# Editing a minibinder against an ATP-binding protein from Actinomycetes

Target sequence: MTKHLPAPRHSHARGGPLRGGRDGRIDAAGAPELVVVVGLQGAGKSTWVQRHLAATHAVVSKDHWPRARRREARQQRVVAELLAAGRSVVVDNTHPSPEERAPLVAAARAAGLPVRAVWVDTPLEQCLARVEARNATREERARVPLVGVLSARRRFRPPSEDEGFDRVDLVRPGS

Starting binder: MFEEFRRLFRSIPSPAISEERIRIGERRAREAREKDGADEIDALYLFAYIVYRDSSSSPEDRARLISFFEREAYRVFLQ

The predicted pose of the binder on its target:
């Protein structure tokens, strides 16, 4: 089933530069990618994204459109447009289930680009405590219901390469 | 469902648990069911979380107790 794992590049022995002209797709670190973040509310996803990816990736989140109808469809269009423009993209939402991640994997495949998951694996109780602390400083309409965190946990399934991710990177807080 | 959990909370020898926390936890869990459409298991987890979050127990002991109540909720509602 698996074949052509490119870990060892052996064809270089037969010639010089193998090919030119792939539009914006380079084997080097500058090639565009899609990153799908996975983690409960309060996990620290946005902090991690800002620290590690925001300088090189366009950050997309449904939270950017708090009053929009059909935020999922808008997110999907924005992601597709950014990828087509040659930008790396990171999508910073909870994404707890394969069903919620699948449209993004499909968007990367349609663009011919690699896609990886970044799983921010913060313990549930810490997530709940952080959401609760943030809610204490917010007015009622901006609060995140704690049961929304629990609903995401109940739907949660670990991201895996079987879903079509090229890689799953695990992030655990603390040392 | 909440009556069984009130009984369970009272059956555990922990003087740090107050009747006020039980009342608040039940109210929040009931509101989550009624206003947010929470699943029963999630509402009972929230109930236990509120009862134990301010207890003097270690974080590990709190997590263990909350997980115990979640398993009891599964036993009652799914088995």

All structures and binding outcomes here are computed predictions, not measurements from an assay.

## Y45->H

Y45, on the binder's helix 3, lay against target L124 and L150. Binding was modelled for Y45->H, and the edit helped, making this design the running best.

Histidine kept only L150, but binder D42 reached target S151, Y49 reached L146, and R62 formed a salt bridge with E125. A smaller ring may have let the surrounding side chains settle closer.

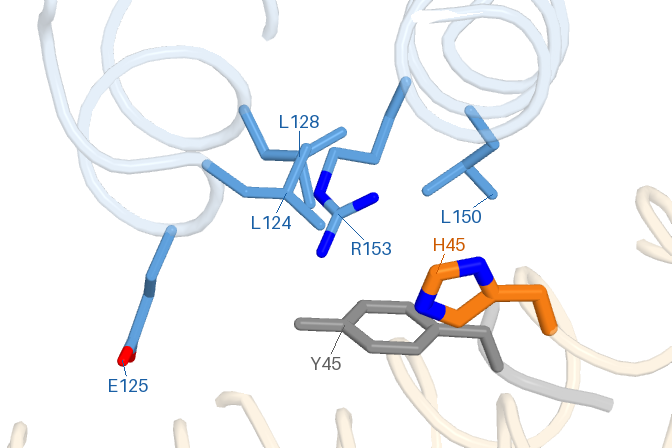
Y45->H with target L124, E125, L128, L150 and R153, showing the old side chain in gray, the new in orange and the target's residues in blue. The close-ups each come from a single predicted structure, whose polar contacts are dashed; the discussion ignores those that don't recur across predictions.

## I41->V

Binder I41, also on helix 3, rested against target R154. The predicted outcome of I41->V was no real change in binding, and I41 stayed.

Valine touched R154 too, so isoleucine's extra carbon seemed to add little here.

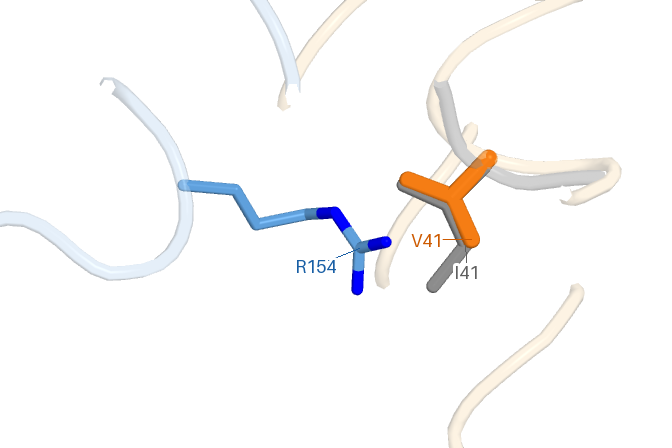
I41->V beside target R154.

## A38->S/A63->M/E70->D

The binder's loop residue A38 touched target V147. On its helix 4, A63 grazed target E125 and E70 formed a salt bridge with R153. For these edits together, predicted binding was lower, and none was kept.

S38 still met V147, M63 lay against E125, and D70 preserved the bridge. Binder I66 gained target L124, while Y49 lost L146. A polar serine beside valine or a shorter acid could have cost something, but no edit can be blamed individually.

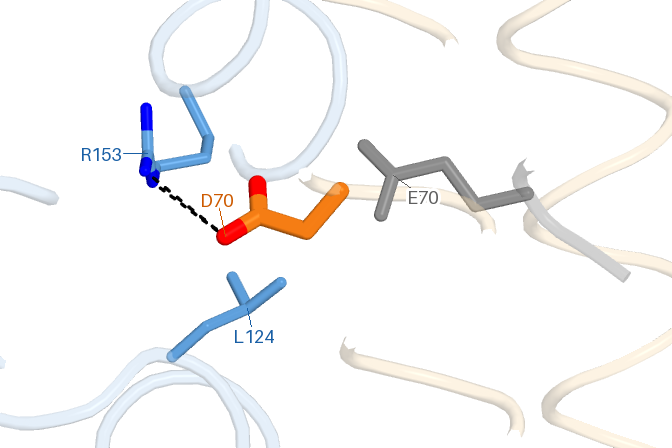
E70->D with target L124 and R153, the old binder laid onto the new pose.

## D36->Y/I66->R/Y74->E

D36, on the binder's helix 2, touched target P145, while I66 and Y74 on helix 4 had no lasting hold on the target. With all three edits, the modelled association was favored over the running best, and all were carried forward.

Y36 lay against P145, R66 formed a salt bridge with target E125 despite approaching the positive R153, and E74 made no regular contact. Binder D42 gained a hydrogen bond to target S151, although H45, L46 and Y49 lost contact with L150, V147 and L146 respectively. An aromatic ring on proline and a new charge pair were both plausible benefits, which this design could not separate.

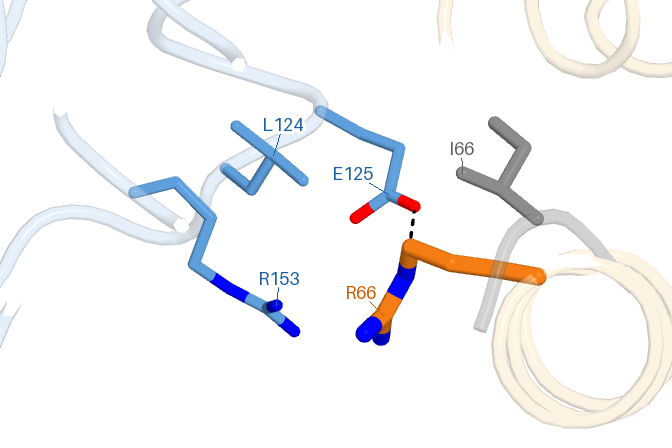
I66->R with target L124, E125 and R153.

## S57->Y

S57 sat in a binder loop without consistently touching the target. The model said S57->Y greatly weakened the interface, so it was dropped.

Tyrosine found no partner either, and binder Y49 regained target L146, so the contacts did not explain the loss. The loop may need a small residue to hold its shape.

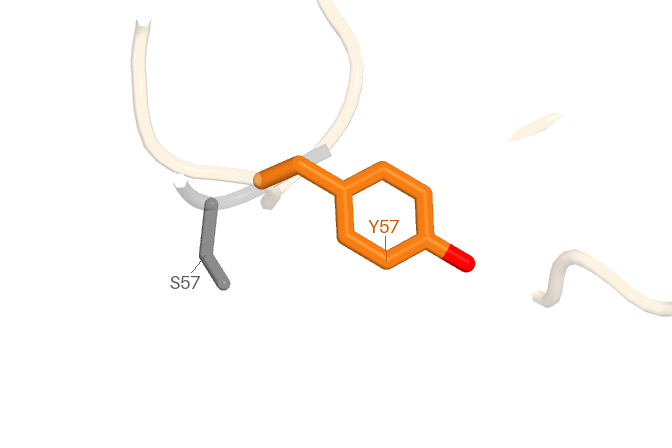
S57->Y, with no target residue close enough to be drawn.

## D42->V

D42, on the binder's helix 3, hydrogen-bonded to target S151 and formed a salt bridge with R154. The consequence of D42->V was that predicted binding worsened sharply, and the aspartate stayed.

Valine touched target L150, S151 and R154 but could make neither polar interaction. Nearby contacts shifted, with binder A38 losing target V147 and L46 losing L146. Added nonpolar contact apparently could not replace an acid matched to an arginine.

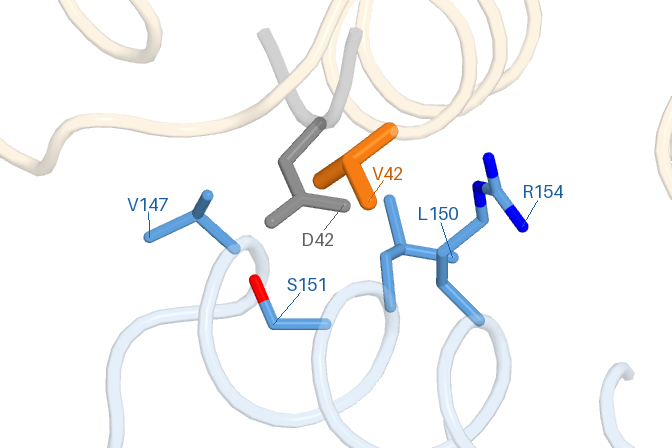
D42->V among target V147, L150, S151 and R154.

## R62->M

By this stage R62, on the binder's helix 4, no longer held its bridge to target E125. Binding was modelled for R62->M, which helped and gave the new running best.

Methionine lay against E125, and binder Y52 gained a hydrogen bond to that glutamate. Binder H45 and L46 recovered target L150 and V147, though D42 lost its hydrogen bond to S151. With R66 already pairing with E125, a neutral side chain along the glutamate's carbons was probably more useful than another positive charge.

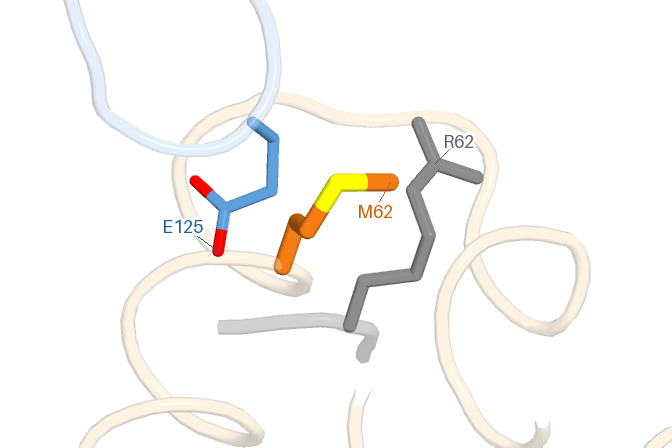
R62->M beside target E125.

## K35->N

K35, on the binder's helix 2, formed a salt bridge with target E140. The predicted outcome of K35->N was a loss of binding, and lysine was retained.

Asparagine no longer engaged the target, probably because it lacked both the reach and the charge. Farther away, binder M62 lost target E125 and E70 lost its bridge to R153.

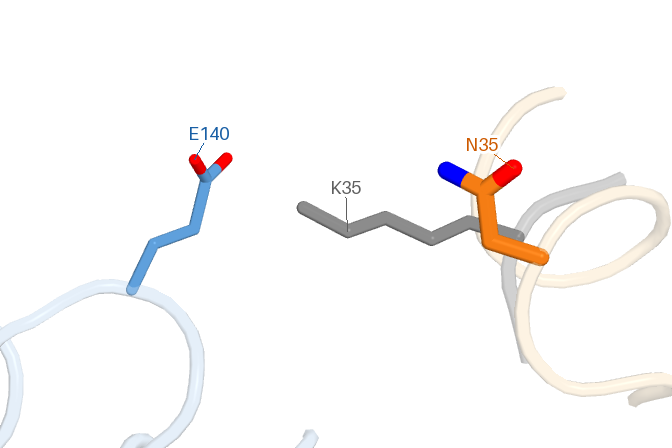
K35->N near target E140.

## E74->Q

E74, on the binder's helix 4, made no persistent target contact. For E74->Q, computed binding was lower, so the glutamate stayed.

Glutamine made none either. Binder Y52 lost its hydrogen bond to target E125, and R66 moved away from R153. Direct contacts at 74 offered no explanation, but its negative charge may have attracted target R153 and R154 from a distance.

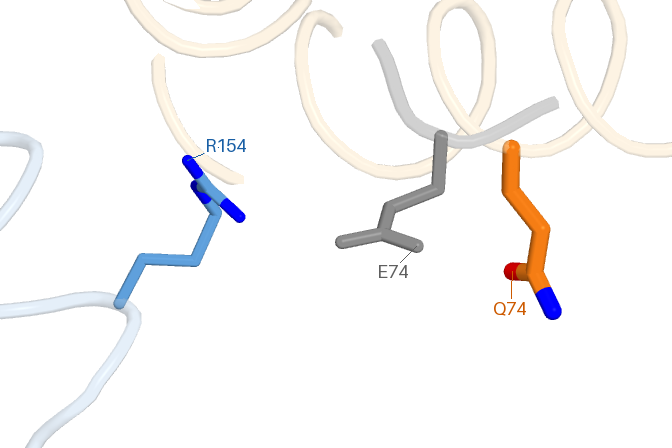
E74->Q with target R154.

## R53->K

R53, on the binder's helix 3, formed a salt bridge with target E132. With R53->K, the predicted association was disfavored relative to the running best, which stood.

Lysine kept the bridge, so the contacts did not account for the difference. Arginine's longer reach and broad guanidinium group may simply have suited the carboxylate better.

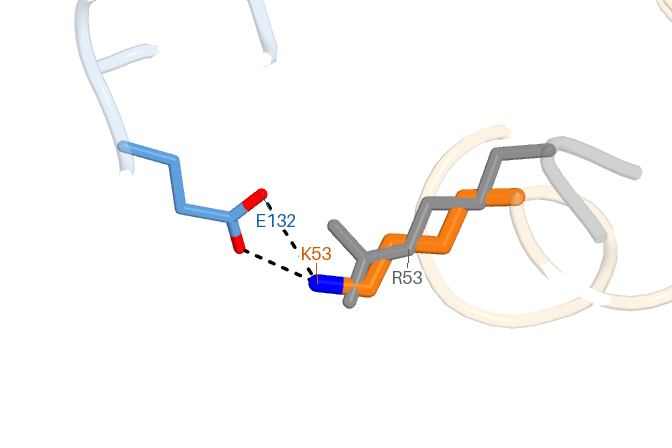
R53->K beside target E132.

## A38->F/L46->A/Y49->Q

Binder loop residue A38 touched target V147. On helix 3, L46 nestled among target L146, V147 and L150, and Y49 lay across E125 and L128. The model said these edits weakened the interface severely, and they were discarded.

The binder could not be placed reliably, so there were no new contacts to interpret. Removing large side chains from the hydrophobic center while crowding a small site could explain this, though the individual effects remained unknown.

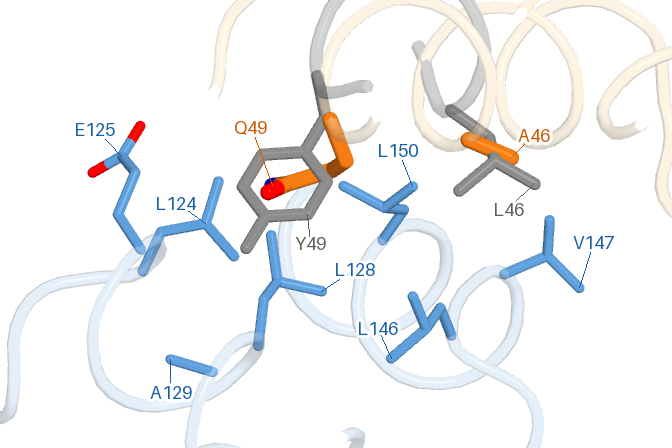
Y49->Q and L46->A, laid onto the earlier design's pose, with target L124, E125, L128, A129, L146, V147 and L150.

## R28->Y/H45->L/R53->K

Binder R28 on helix 2 and R53 on helix 3 both formed salt bridges with target E132, while H45 touched L150 and R154. Under these combined edits, predicted binding worsened greatly, and the running best was unchanged.

Y28 fell out of contact, L45 kept histidine's partners, and K53 still bridged to E132. Binder Y49 gained a hydrogen bond to E132, but L46 lost target V147, Y52 its hydrogen bond to E125, and E70 its bridge to R153. R53->K had already been unfavorable alone, and removing the other arginine at E132 may have compounded that.

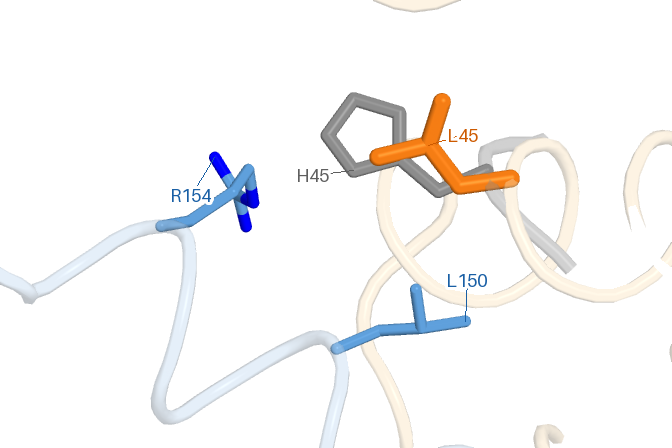
H45->L, one of the combined edits, with target L150 and R154.

## H45->L

In the running best, binder H45 still lay against target L150 and R154. Binding was modelled for H45->L alone, which helped, and the edit was carried forward.

Leucine kept both partners, and binder D42 gained contact with target V147. Given the progression from tyrosine to histidine to leucine, a compact nonpolar side chain seemed the best match for L150 and the carbon stem of R154. This also pointed to R28->Y and R53->K as the likely source of the previous design's loss.

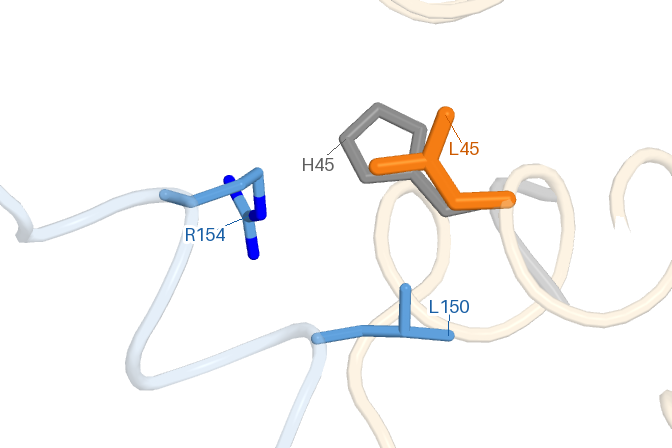
H45->L alone, with target L150 and R154.

## Y36->D

Y36, on the binder's helix 2, rested on target P145. The predicted outcome of Y36->D, a return to the starting residue, was a large loss of binding, so tyrosine stayed.

Aspartate still touched P145, but binder Y49 and M62 lost their contacts with target E125, and R66 lost L124. A broad ring against proline may have steadied the whole binder. This reversal suggested that D36->Y had contributed to the earlier combined gain.

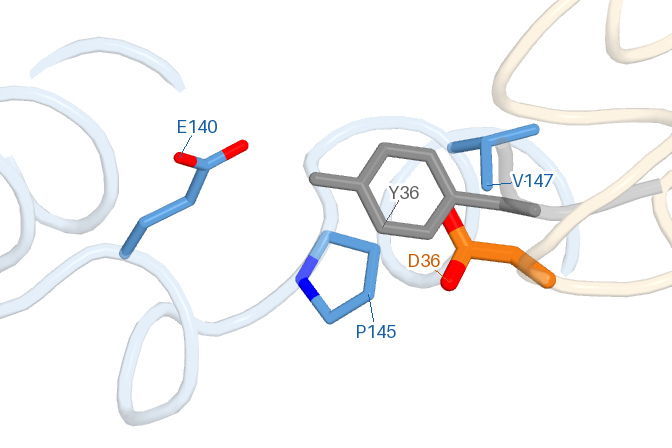
Y36->D with target E140, P145 and V147.

## R66->K

R66, on the binder's helix 4, touched target L124 and bridged to E125, close to the like-charged R153. For R66->K, predicted binding was much lower, and arginine was retained.

Lysine kept the bridge but lost L124. Binder D42 regained its hydrogen bond to target S151, yet D42 and L46 both lost V147, and L45 lost R154. Charge alone was apparently insufficient, perhaps because arginine could cover the leucine while pairing with the glutamate.

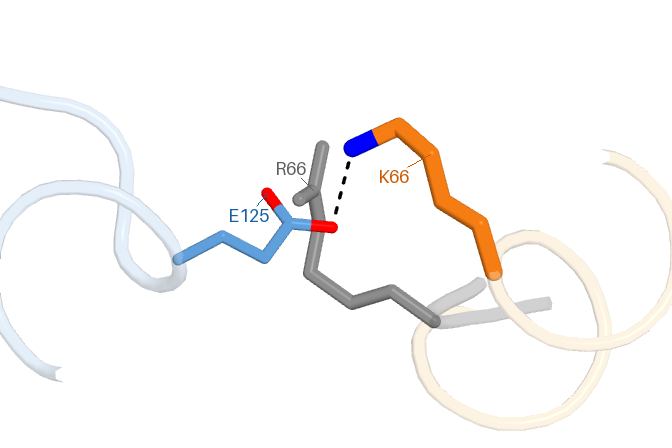
R66->K beside target E125, the old binder laid onto the new pose.

## What this target wants from a binder

The best design came from H45->L alone and differed from the start by D36->Y/Y45->L/R62->M/I66->R/Y74->E. It was predicted to bind far better than the starting binder, with a confidently modelled interface.

Final binder: MFEEFRRLFRSIPSPAISEERIRIGERRAREAREKYGADEIDALLLFAYIVYRDSSSSPEDMARLRSFFEREAERVFLQ

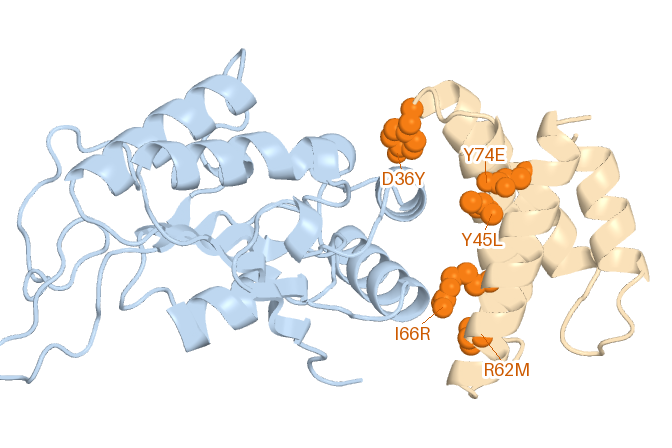
The whole final complex, with the target in pale blue, the binder in pale orange and side chains that differ from the start as orange spheres.

The predictions favored a nonpolar center over target L128, P145, L146, V147 and L150. On the binder, that meant an aromatic ring at 36 and leucine at 45, alongside A32, A38, L46 and Y49, whose individual contributions were not isolated. Position 41 accepted isoleucine or valine.

Around that center, the predictions favored complementary charges. Binder R28 and R53 paired with target E132, and R66 with E125, which M62 and Y52 also engaged. Binder D39 and D42 paired with target R154, and E70 with R153. Lysine at 35 and glutamate at 74 were preferred to the neutral amides tried, although neither made a stable contact in the final model.

The predictions argued against lysine at 53 or 66, a hydrophobic replacement for D42, aspartate at 36, tyrosine in the loop at 57, and enlarging A38 while stripping back L46 and Y49.